# Fitting a minibinder to a mixed surface on a cysteine hydrolase

This site on a cysteine hydrolase from Pseudomonadota mixed small nonpolar side chains with charged groups and exposed loop backbone. A binder had to cover the greasy parts while leaving the polar groups either paired or in water. All structures and binding effects described here were computed, so they are plausible estimates rather than measurements.

Target sequence: MNPSGNTALVIIDMQVSLMDENPWQPQPVIATINRLIHQARETDAVVCFVWDERVEPDAGILPVLSQQPSDWTQSKHFRDAFMDTTLHQRLQQAGVRRLVMTGMQTDYCVDTSCRAAAALGYEVILVSDGHTTPDSDQLTGEQIVRHHNRILNNHLAGQGSIAVVPAAEVIF

Starting binder, 66 residues: MLTEENRKELEKLARYFPMSEASMIALAETMELYRAGLITDEEYRETYNKIMDYEIDKFEEERKNQ

Folding the sequences together gives this model.
């Protein structure tokens, strides 16, 4: 019995028009996500691109991301990547128990989806240097990212959990 | 010669990530081969991703030296 081989990389809403909202340090996050994609493929882990249908005018996934035809795609229309989608069913059918979470926006879709995944029973690994968001009226994007890395770490949700881990320490 | 669609795609890529002139030329050539039917979907995606990997590695290396 070896449950460690059932991990998915989940890339939330790395979409063209969201990048136009000027997230904090977007190029380092892009680079981190591309490194994780290659690591996931080396172990045959699922790579799943989630995209929000409501993003305008360009909902396209960033062309610089190393997407391949065999990768999963999942559209959504709520912040919660699982709400009214088949993502949970697909992950269960693939035997996935652990989610490596990346993307944007830290304080919206990433926050909501990490907590929803934990409540569904997943072991969630939020990649500390793999998510970003723009400034808000009260906080810079950097402050939001660092705050979320603090508050989501060691989150327990019944049988599920969230841990915050830098990309260099992620194991697929 | 690039189509307008392919030129726009290259501009979009360069807008969000630093791209060298050499990589942009290589991408343009790859897009032309694909449009001409001279490489498969798999070959196109593999070449595209290798060029992106080069730029990602370059970006990471330059960050270490700052």
């Amino acid at each position: 019995m070896n449950p460690s081989g059932n991990t998915a990389l989940v890339i939330i809403d790395m979409q063209v028009s969201l990048m136009d909202e000027n997230p904090w340090q977007p190029q380092p996050v892009i680079a981190t996500i591309n490194r994780l994609i290659h690591q996931a493929r080396e172990t045959d882990a699922v790579v799943c691109f989630v995209w929000d249908e409501r993003v305008e005018p360009d909902a396209g996934i960033l062309p610089v991301l190393s997407q391949q035809p065999s990768d999963w795609t999942q559209s959504k229309h709520f912040r919660d990547a699982f709400m009214d989608t088949t993502l949970h069913q697909r992950l269960q059918q693939a035997g996935v128990r652990r989610l490596v979470m990346t993307g944007m926006q830290t304080d919206y879709c990433v926050d909501t989806s990490c907590r929803a995944a934990a409540a569904l029973g997943y072991e969630v690994i939020l990649v500390s240097d793999g998510h970003t968001t723009p400034d808000s009226d009260q906080l810079t994007g950097e402050q939001i990212v660092r705050h979320h890395n603090r508050i989501l770490n060691n989150h327990l949700a019944g049988q599920g959990s969230i841990a915050v881990v830098p990309a260099a320490e992620v194991i697929f | 010669m690039l189509t307008e669609e392919n030129r726009k795609e290259l501009e979009k890529l360069a807008r969000y990530f630093p791209m060298s002139e050499a990589s942009m030329i290589a991408l343009a050539e790859t897009m032309e081969l694909y449009r001409a039917g001279l490489i498969t979907d798999e070959e196109y995606r593999e070449t595209y991703n290798k060029i992106m990997d080069y730029e990602i590695d370059k970006f990471e290396e330059e960050r270490k030296n700052q």

The binder met the target through its first helix, the following loop and its third helix. Each variant carried mutations in the binder and was compared with the baseline, the best design up to that point.

## Arginine 45 to histidine, aspartate 57 to serine

Changing arginine 45 to histidine and aspartate 57 to serine decreased predicted affinity. Arg45 had lain against target Gln68 and Pro69, whereas the shorter histidine reached only Pro69. Position 57 merely grazed target Arg35 in either form, and neither mutation was tested alone.

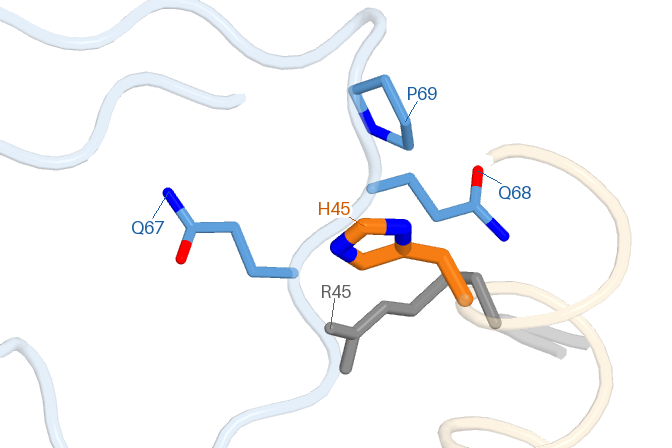
Arginine 45 to histidine near target Gln67, Gln68 and Pro69, with the old side chain gray, the new one orange and target residues blue. Each close-up shows one of several predicted models, with close polar atoms joined by dashes; the text counts only contacts that most of the models share.

## Isoleucine 56 to valine

Isoleucine 56 to valine was far inferior by the score. Valine still touched target Ala31 and Asn34, but distant packing shifted: binder Leu13 gained target Pro63 and Val64, while binder Lys12 and Tyr16 lost packing against target Pro63 and Asp20, respectively. Removing one carbon may have altered how the whole binder sat.

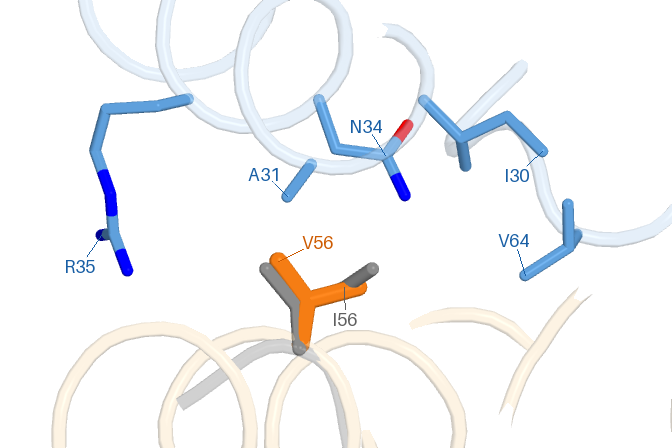
Isoleucine 56 to valine beside target Ala31 and Asn34.

## Lysine 12 to leucine, phenylalanine 17 to leucine

Predicted affinity decreased sharply with lysine 12 to leucine plus phenylalanine 17 to leucine. In the first helix, Lys12 had formed a salt bridge with target Asp58, while in the loop Phe17 had covered target Gln27, Ile30 and Val64. With both the charge and the ring gone, the binder could not be placed reliably.

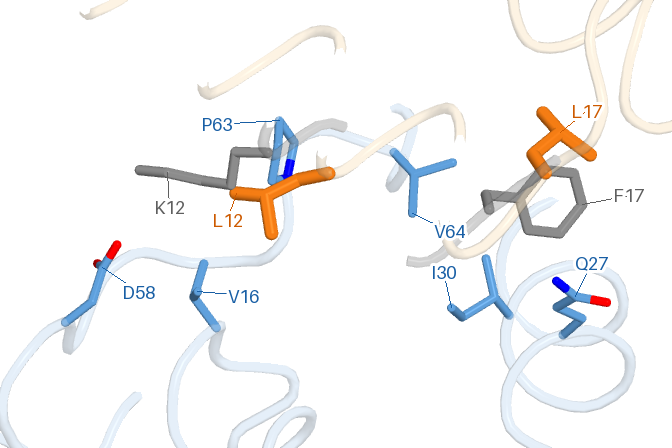
Lysine 12 to leucine and phenylalanine 17 to leucine, with target Gln27, Ile30, Asp58 and Val64.

## Lysine 12 to arginine, phenylalanine 17 to glutamate

The variant combining lysine 12 to arginine with phenylalanine 17 to glutamate was far inferior by the score, and its docking was uncertain. Arginine preserved the positive charge, so the likelier cause was a carboxylate replacing the ring beside nonpolar target Ile30 and Val64, though this was not isolated.

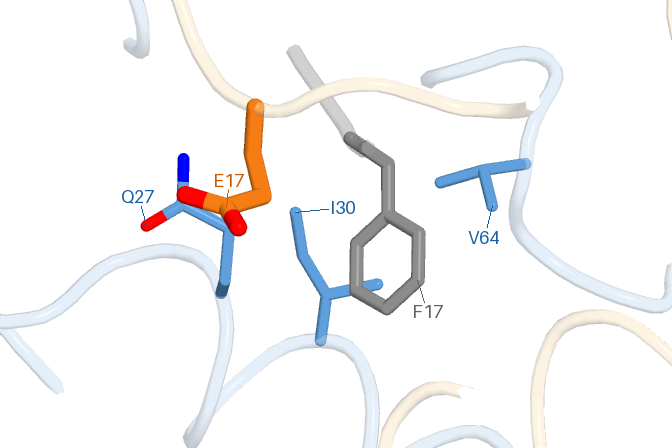
Phenylalanine 17 to glutamate, laid onto the earlier pose, with target Gln27, Ile30 and Val64.

## Arginine 15 to valine, methionine 52 to leucine

Arginine 15 to valine with methionine 52 to leucine left predicted affinity about the same, and neither was kept. The salt bridge from Arg15 to target Asp20 disappeared, while Leu52 took over methionine's contact with target Val64. The bridge may have mattered little, or other packing changes may have offset its loss.

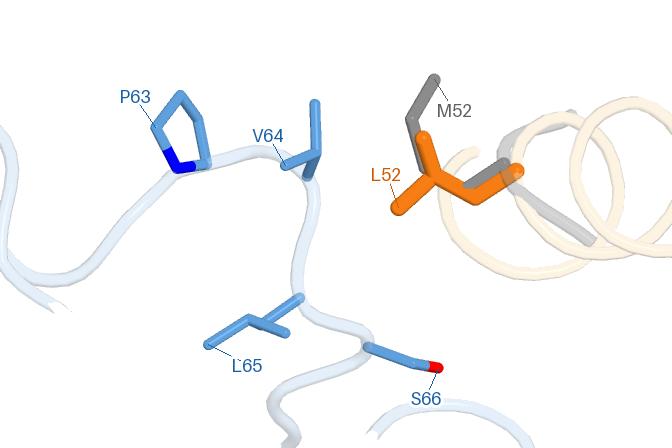
Methionine 52 to leucine beside target Pro63 through Ser66.

## Leucine 13 to methionine

Mutating leucine 13 to methionine decreased predicted affinity. Leucine had only brushed target Pro63, whereas methionine extended from the first helix onto target Pro63 and Val64. The added contacts did not explain the decrease.

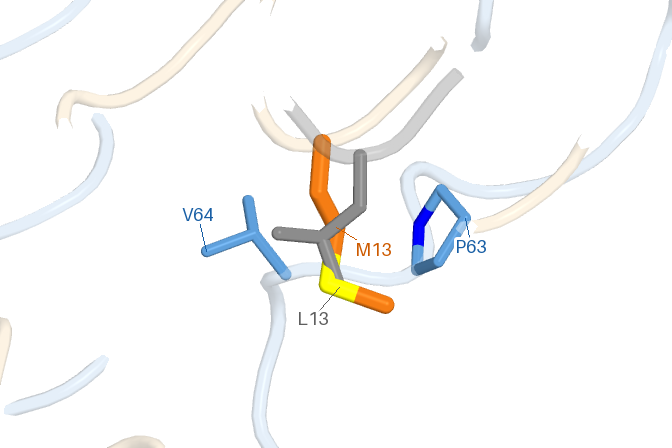
Leucine 13 to methionine with target Pro63 and Val64.

## Phenylalanine 17 to aspartate

Phenylalanine 17 to aspartate was inferior by the score. The binder adopted a different pose, in which Asp17 paired with target Arg35. That salt bridge apparently did not make up for the ring's lost packing against target Gln27, Ile30 and Val64.

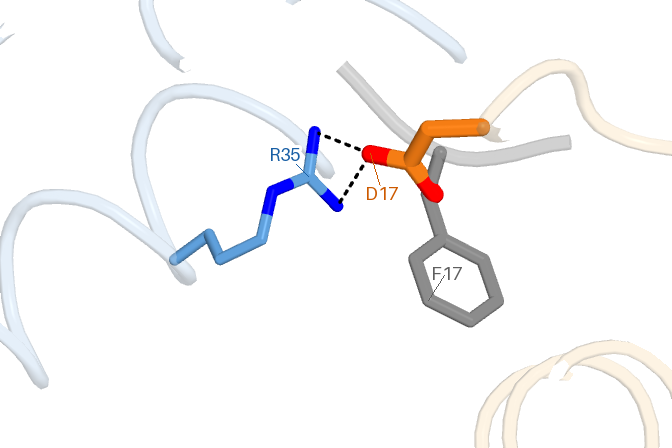
Phenylalanine 17 to aspartate near target Arg35, with the old binder laid onto the new pose.

## Lysine 50 to methionine, isoleucine 56 to leucine

Lysine 50 to methionine and isoleucine 56 to leucine together brought a large decrease in predicted affinity, with no dependable bound arrangement. Lys50 had made no lasting target contact, while Ile56 had rested on target Ala31 and Asn34. Leucine's different branching may have fitted poorly there, but an effect of Met50 could not be excluded.

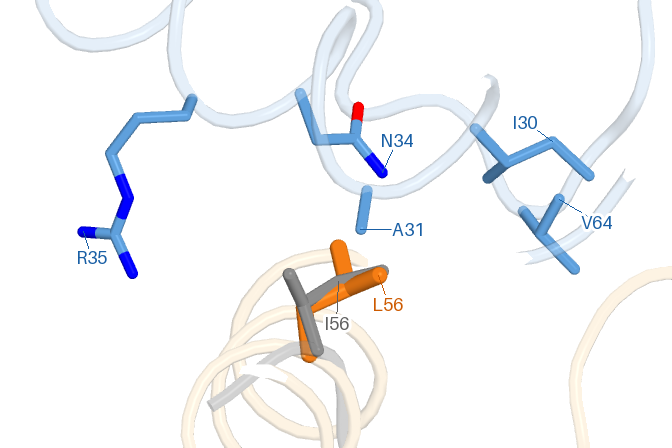
Isoleucine 56 to leucine near target Ala31 and Asn34.

## Glutamate 9 to threonine, arginine 45 to tyrosine

Glutamate 9 to threonine with arginine 45 to tyrosine increased predicted affinity, and both entered the baseline. Thr9 retained the contact with target Pro63, and Tyr45 kept target Pro69 but not Gln68. Binder Leu13 settled onto target Pro63 and Val64, while binder Lys12 and Tyr48 lost some packing. Aromatic rings often sit well against proline, but either mutation could have supplied the gain.

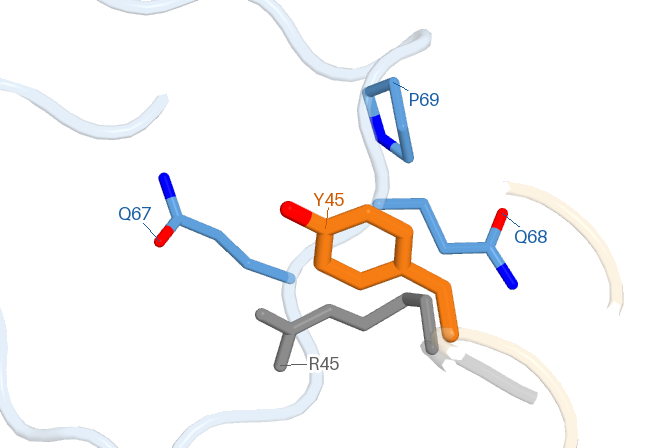
Arginine 45 to tyrosine with target Gln67, Gln68 and Pro69.

## Tyrosine 45 to glutamate

Tyrosine 45 to glutamate was far inferior to the new baseline by the score. No convincing complex emerged, plausibly because a small, strongly hydrated carboxylate could not replace a ring against target Pro69.

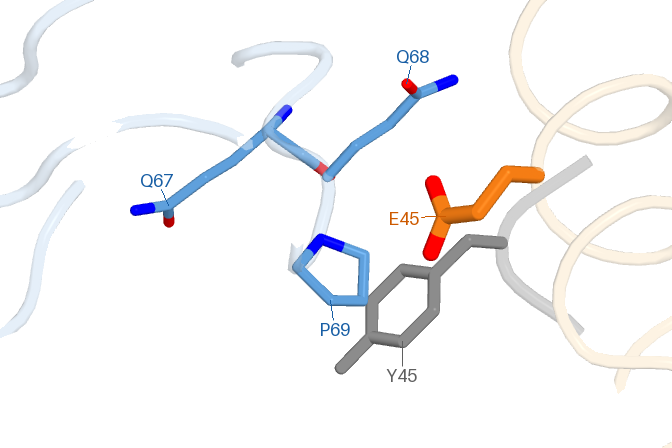
Tyrosine 45 to glutamate with target Gln67, Gln68 and Pro69.

## Glutamate 60 to arginine

With glutamate 60 to arginine, predicted affinity decreased steeply. Late in the third helix, Glu60 had touched target Ala31 and formed a salt bridge with target Arg35. Reversing the charge probably introduced repulsion, and the binder's placement became uncertain.

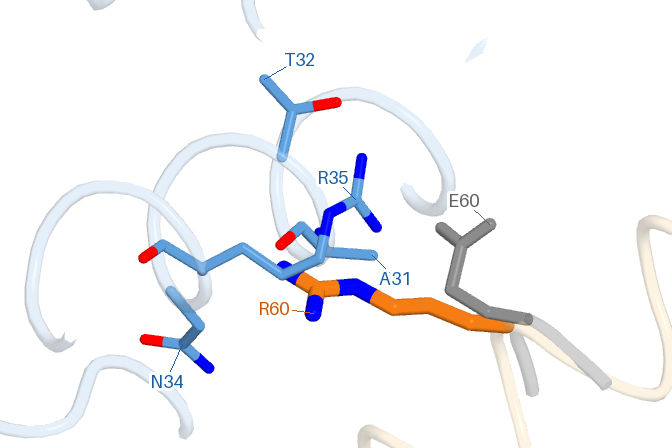
Glutamate 60 to arginine, laid onto the earlier pose, with target Ala31 and Arg35.

## Aspartate 53 to glutamate

Aspartate 53 to glutamate was superior by the score and was carried forward. In the baseline, Asp53 had scarcely reached target His38 and Ser66, whereas Glu53 hydrogen-bonded to that histidine. The extra methylene presumably brought the same charge within better reach.

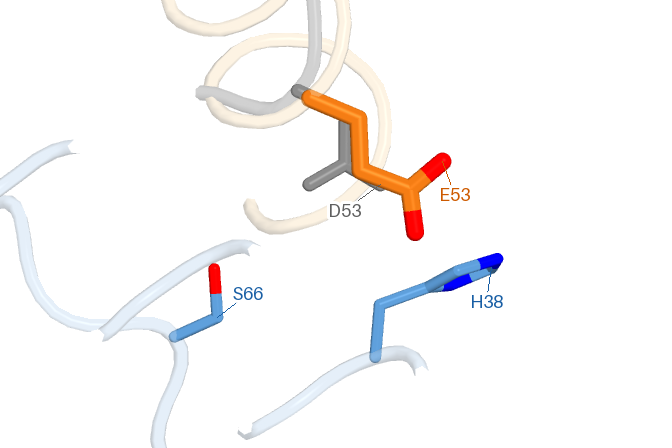
Aspartate 53 to glutamate with target His38 and Ser66.

## Isoleucine 56 to valine alongside Glu53

On this baseline, isoleucine 56 to valine left predicted affinity essentially unchanged and was not adopted. Contacts with target Ala31 and Asn34 persisted, and binder Arg15 regained its salt bridge to target Asp20. The earlier large penalty evidently depended on the surrounding binder sequence.

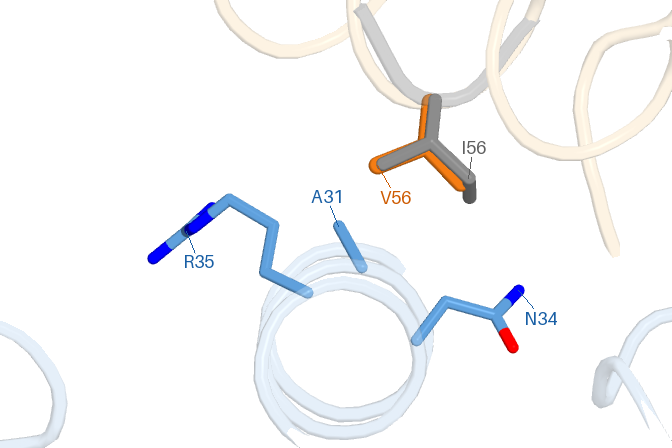
Isoleucine 56 to valine with target Ala31, Asn34 and Arg35.

## Phenylalanine 17 to glutamine

Changing phenylalanine 17 to glutamine greatly decreased predicted affinity and left the pose unresolved. The ring had spanned target Gln27, Ile30, Ala31 and Val64. Because glutamine is neutral, this suggested that losing the broad nonpolar surface was costly even without adding a charge.

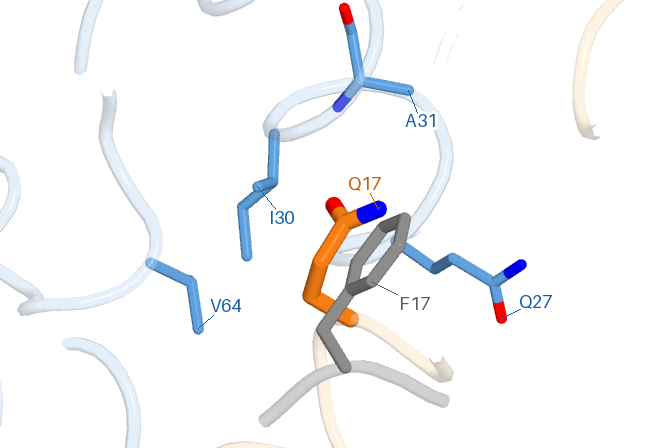
Phenylalanine 17 to glutamine among target Gln27, Ile30, Ala31 and Val64.

## Lysine 12 to isoleucine, phenylalanine 17 to serine

The pairing of lysine 12 to isoleucine with phenylalanine 17 to serine was far inferior by the score. In an altered pose, Ile12 met target Met19 and Ser17 touched only target Gln27. The bridge to target Asp58 and most of the ring's contacts were lost together, so their costs could not be separated.

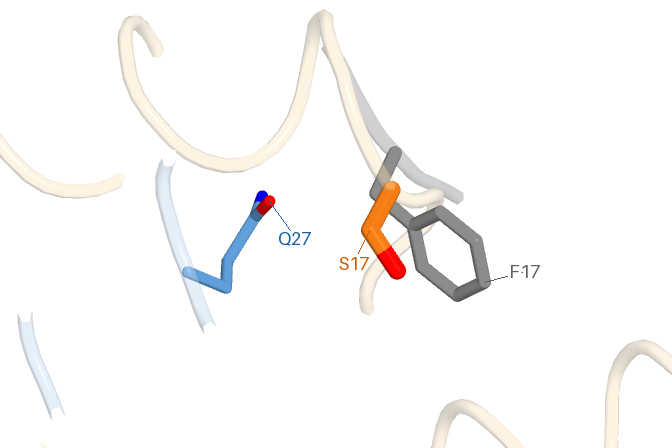
Phenylalanine 17 to serine near target Gln27, with the old binder laid onto the new pose.

## Leucine 13 to methionine, isoleucine 56 to valine

Predicted affinity increased when leucine 13 to methionine accompanied isoleucine 56 to valine, and both were kept. Position 13 still lay on target Pro63 and Val64, and position 56 on target Ala31 and Asn34, so the contacts offered no explanation. Since valine alone had been neutral on this baseline, methionine appeared to help in this setting, despite hurting the starting design.

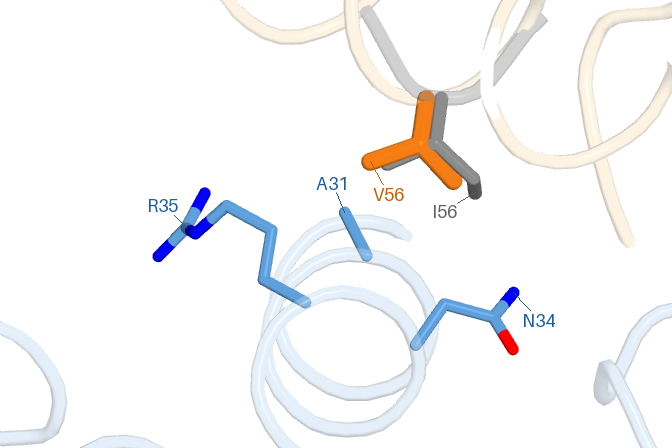
Isoleucine 56 to valine beside target Ala31, Asn34 and Arg35.

## Methionine 52 to lysine

Methionine 52 to lysine was inferior by the score. Lysine retained the contact with target Val64 and added hydrogen bonds to the backbone of target Pro63 and Leu65. Binder Tyr48 lost its bond to the Pro63 backbone, while binder Asn49 gained one to the backbone of target Gln67. Partly burying a charge may have cost more than the new bonds returned.

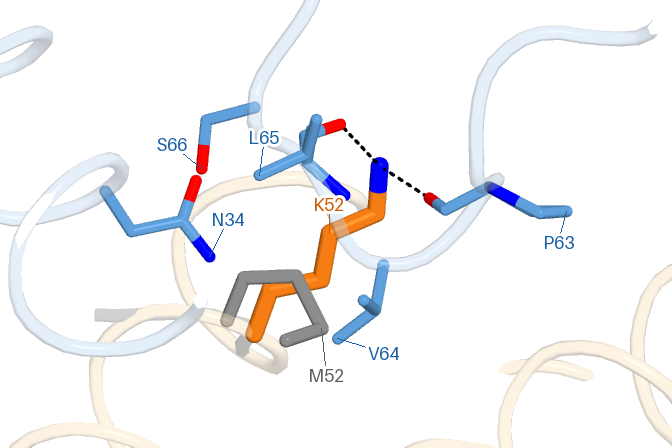
Methionine 52 to lysine with target Pro63, Val64 and Leu65.

## The resulting design

The best design carried glutamate 9 to threonine, leucine 13 to methionine, arginine 45 to tyrosine, aspartate 53 to glutamate and isoleucine 56 to valine. It was far superior to the start by the score, and its interface was predicted with confidence.

Final sequence: MLTEENRKTLEKMARYFPMSEASMIALAETMELYRAGLITDEEYYETYNKIMEYEVDKFEEERKNQ

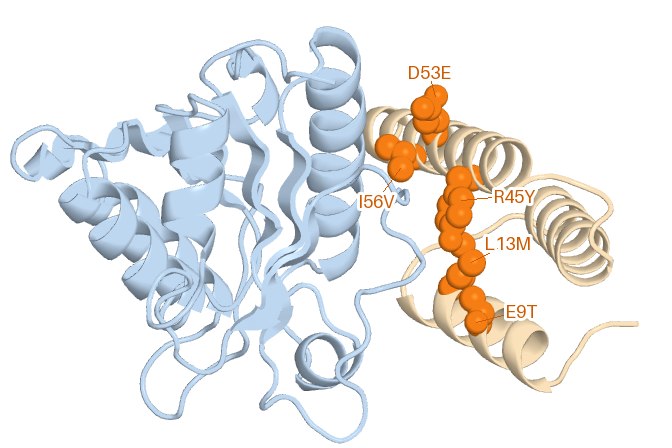
The whole final complex, with the target pale blue, the binder pale orange and side chains that differ from the start as orange spheres.

## What the predictions favored

The predictions favored nonpolar cover for target Ile30, Ala31, Pro63 and Val64. Binder Phe17 was central, since every variant replacing it was inferior, and Met13, Met52 and Val56 extended that cover. Position 56 accepted isoleucine or, depending on context, valine, and methionine's benefit at 13 was likewise conditional. Binder Tyr16, Tyr48 and Phe59 also made contacts but were never varied.

Around this patch, the favored binder offered Tyr45 to target Pro69, Thr9 to target Pro63, Glu53 to target His38 and Lys12 to target Asp58, although Thr9 and Lys12 were never tested separately. The predictions argued against polar residues at binder position 17, glutamate at 45, lysine at 52 and arginine at 60. Overall, they rewarded preserving the nonpolar center and giving nearby polar side chains enough length to reach their partners.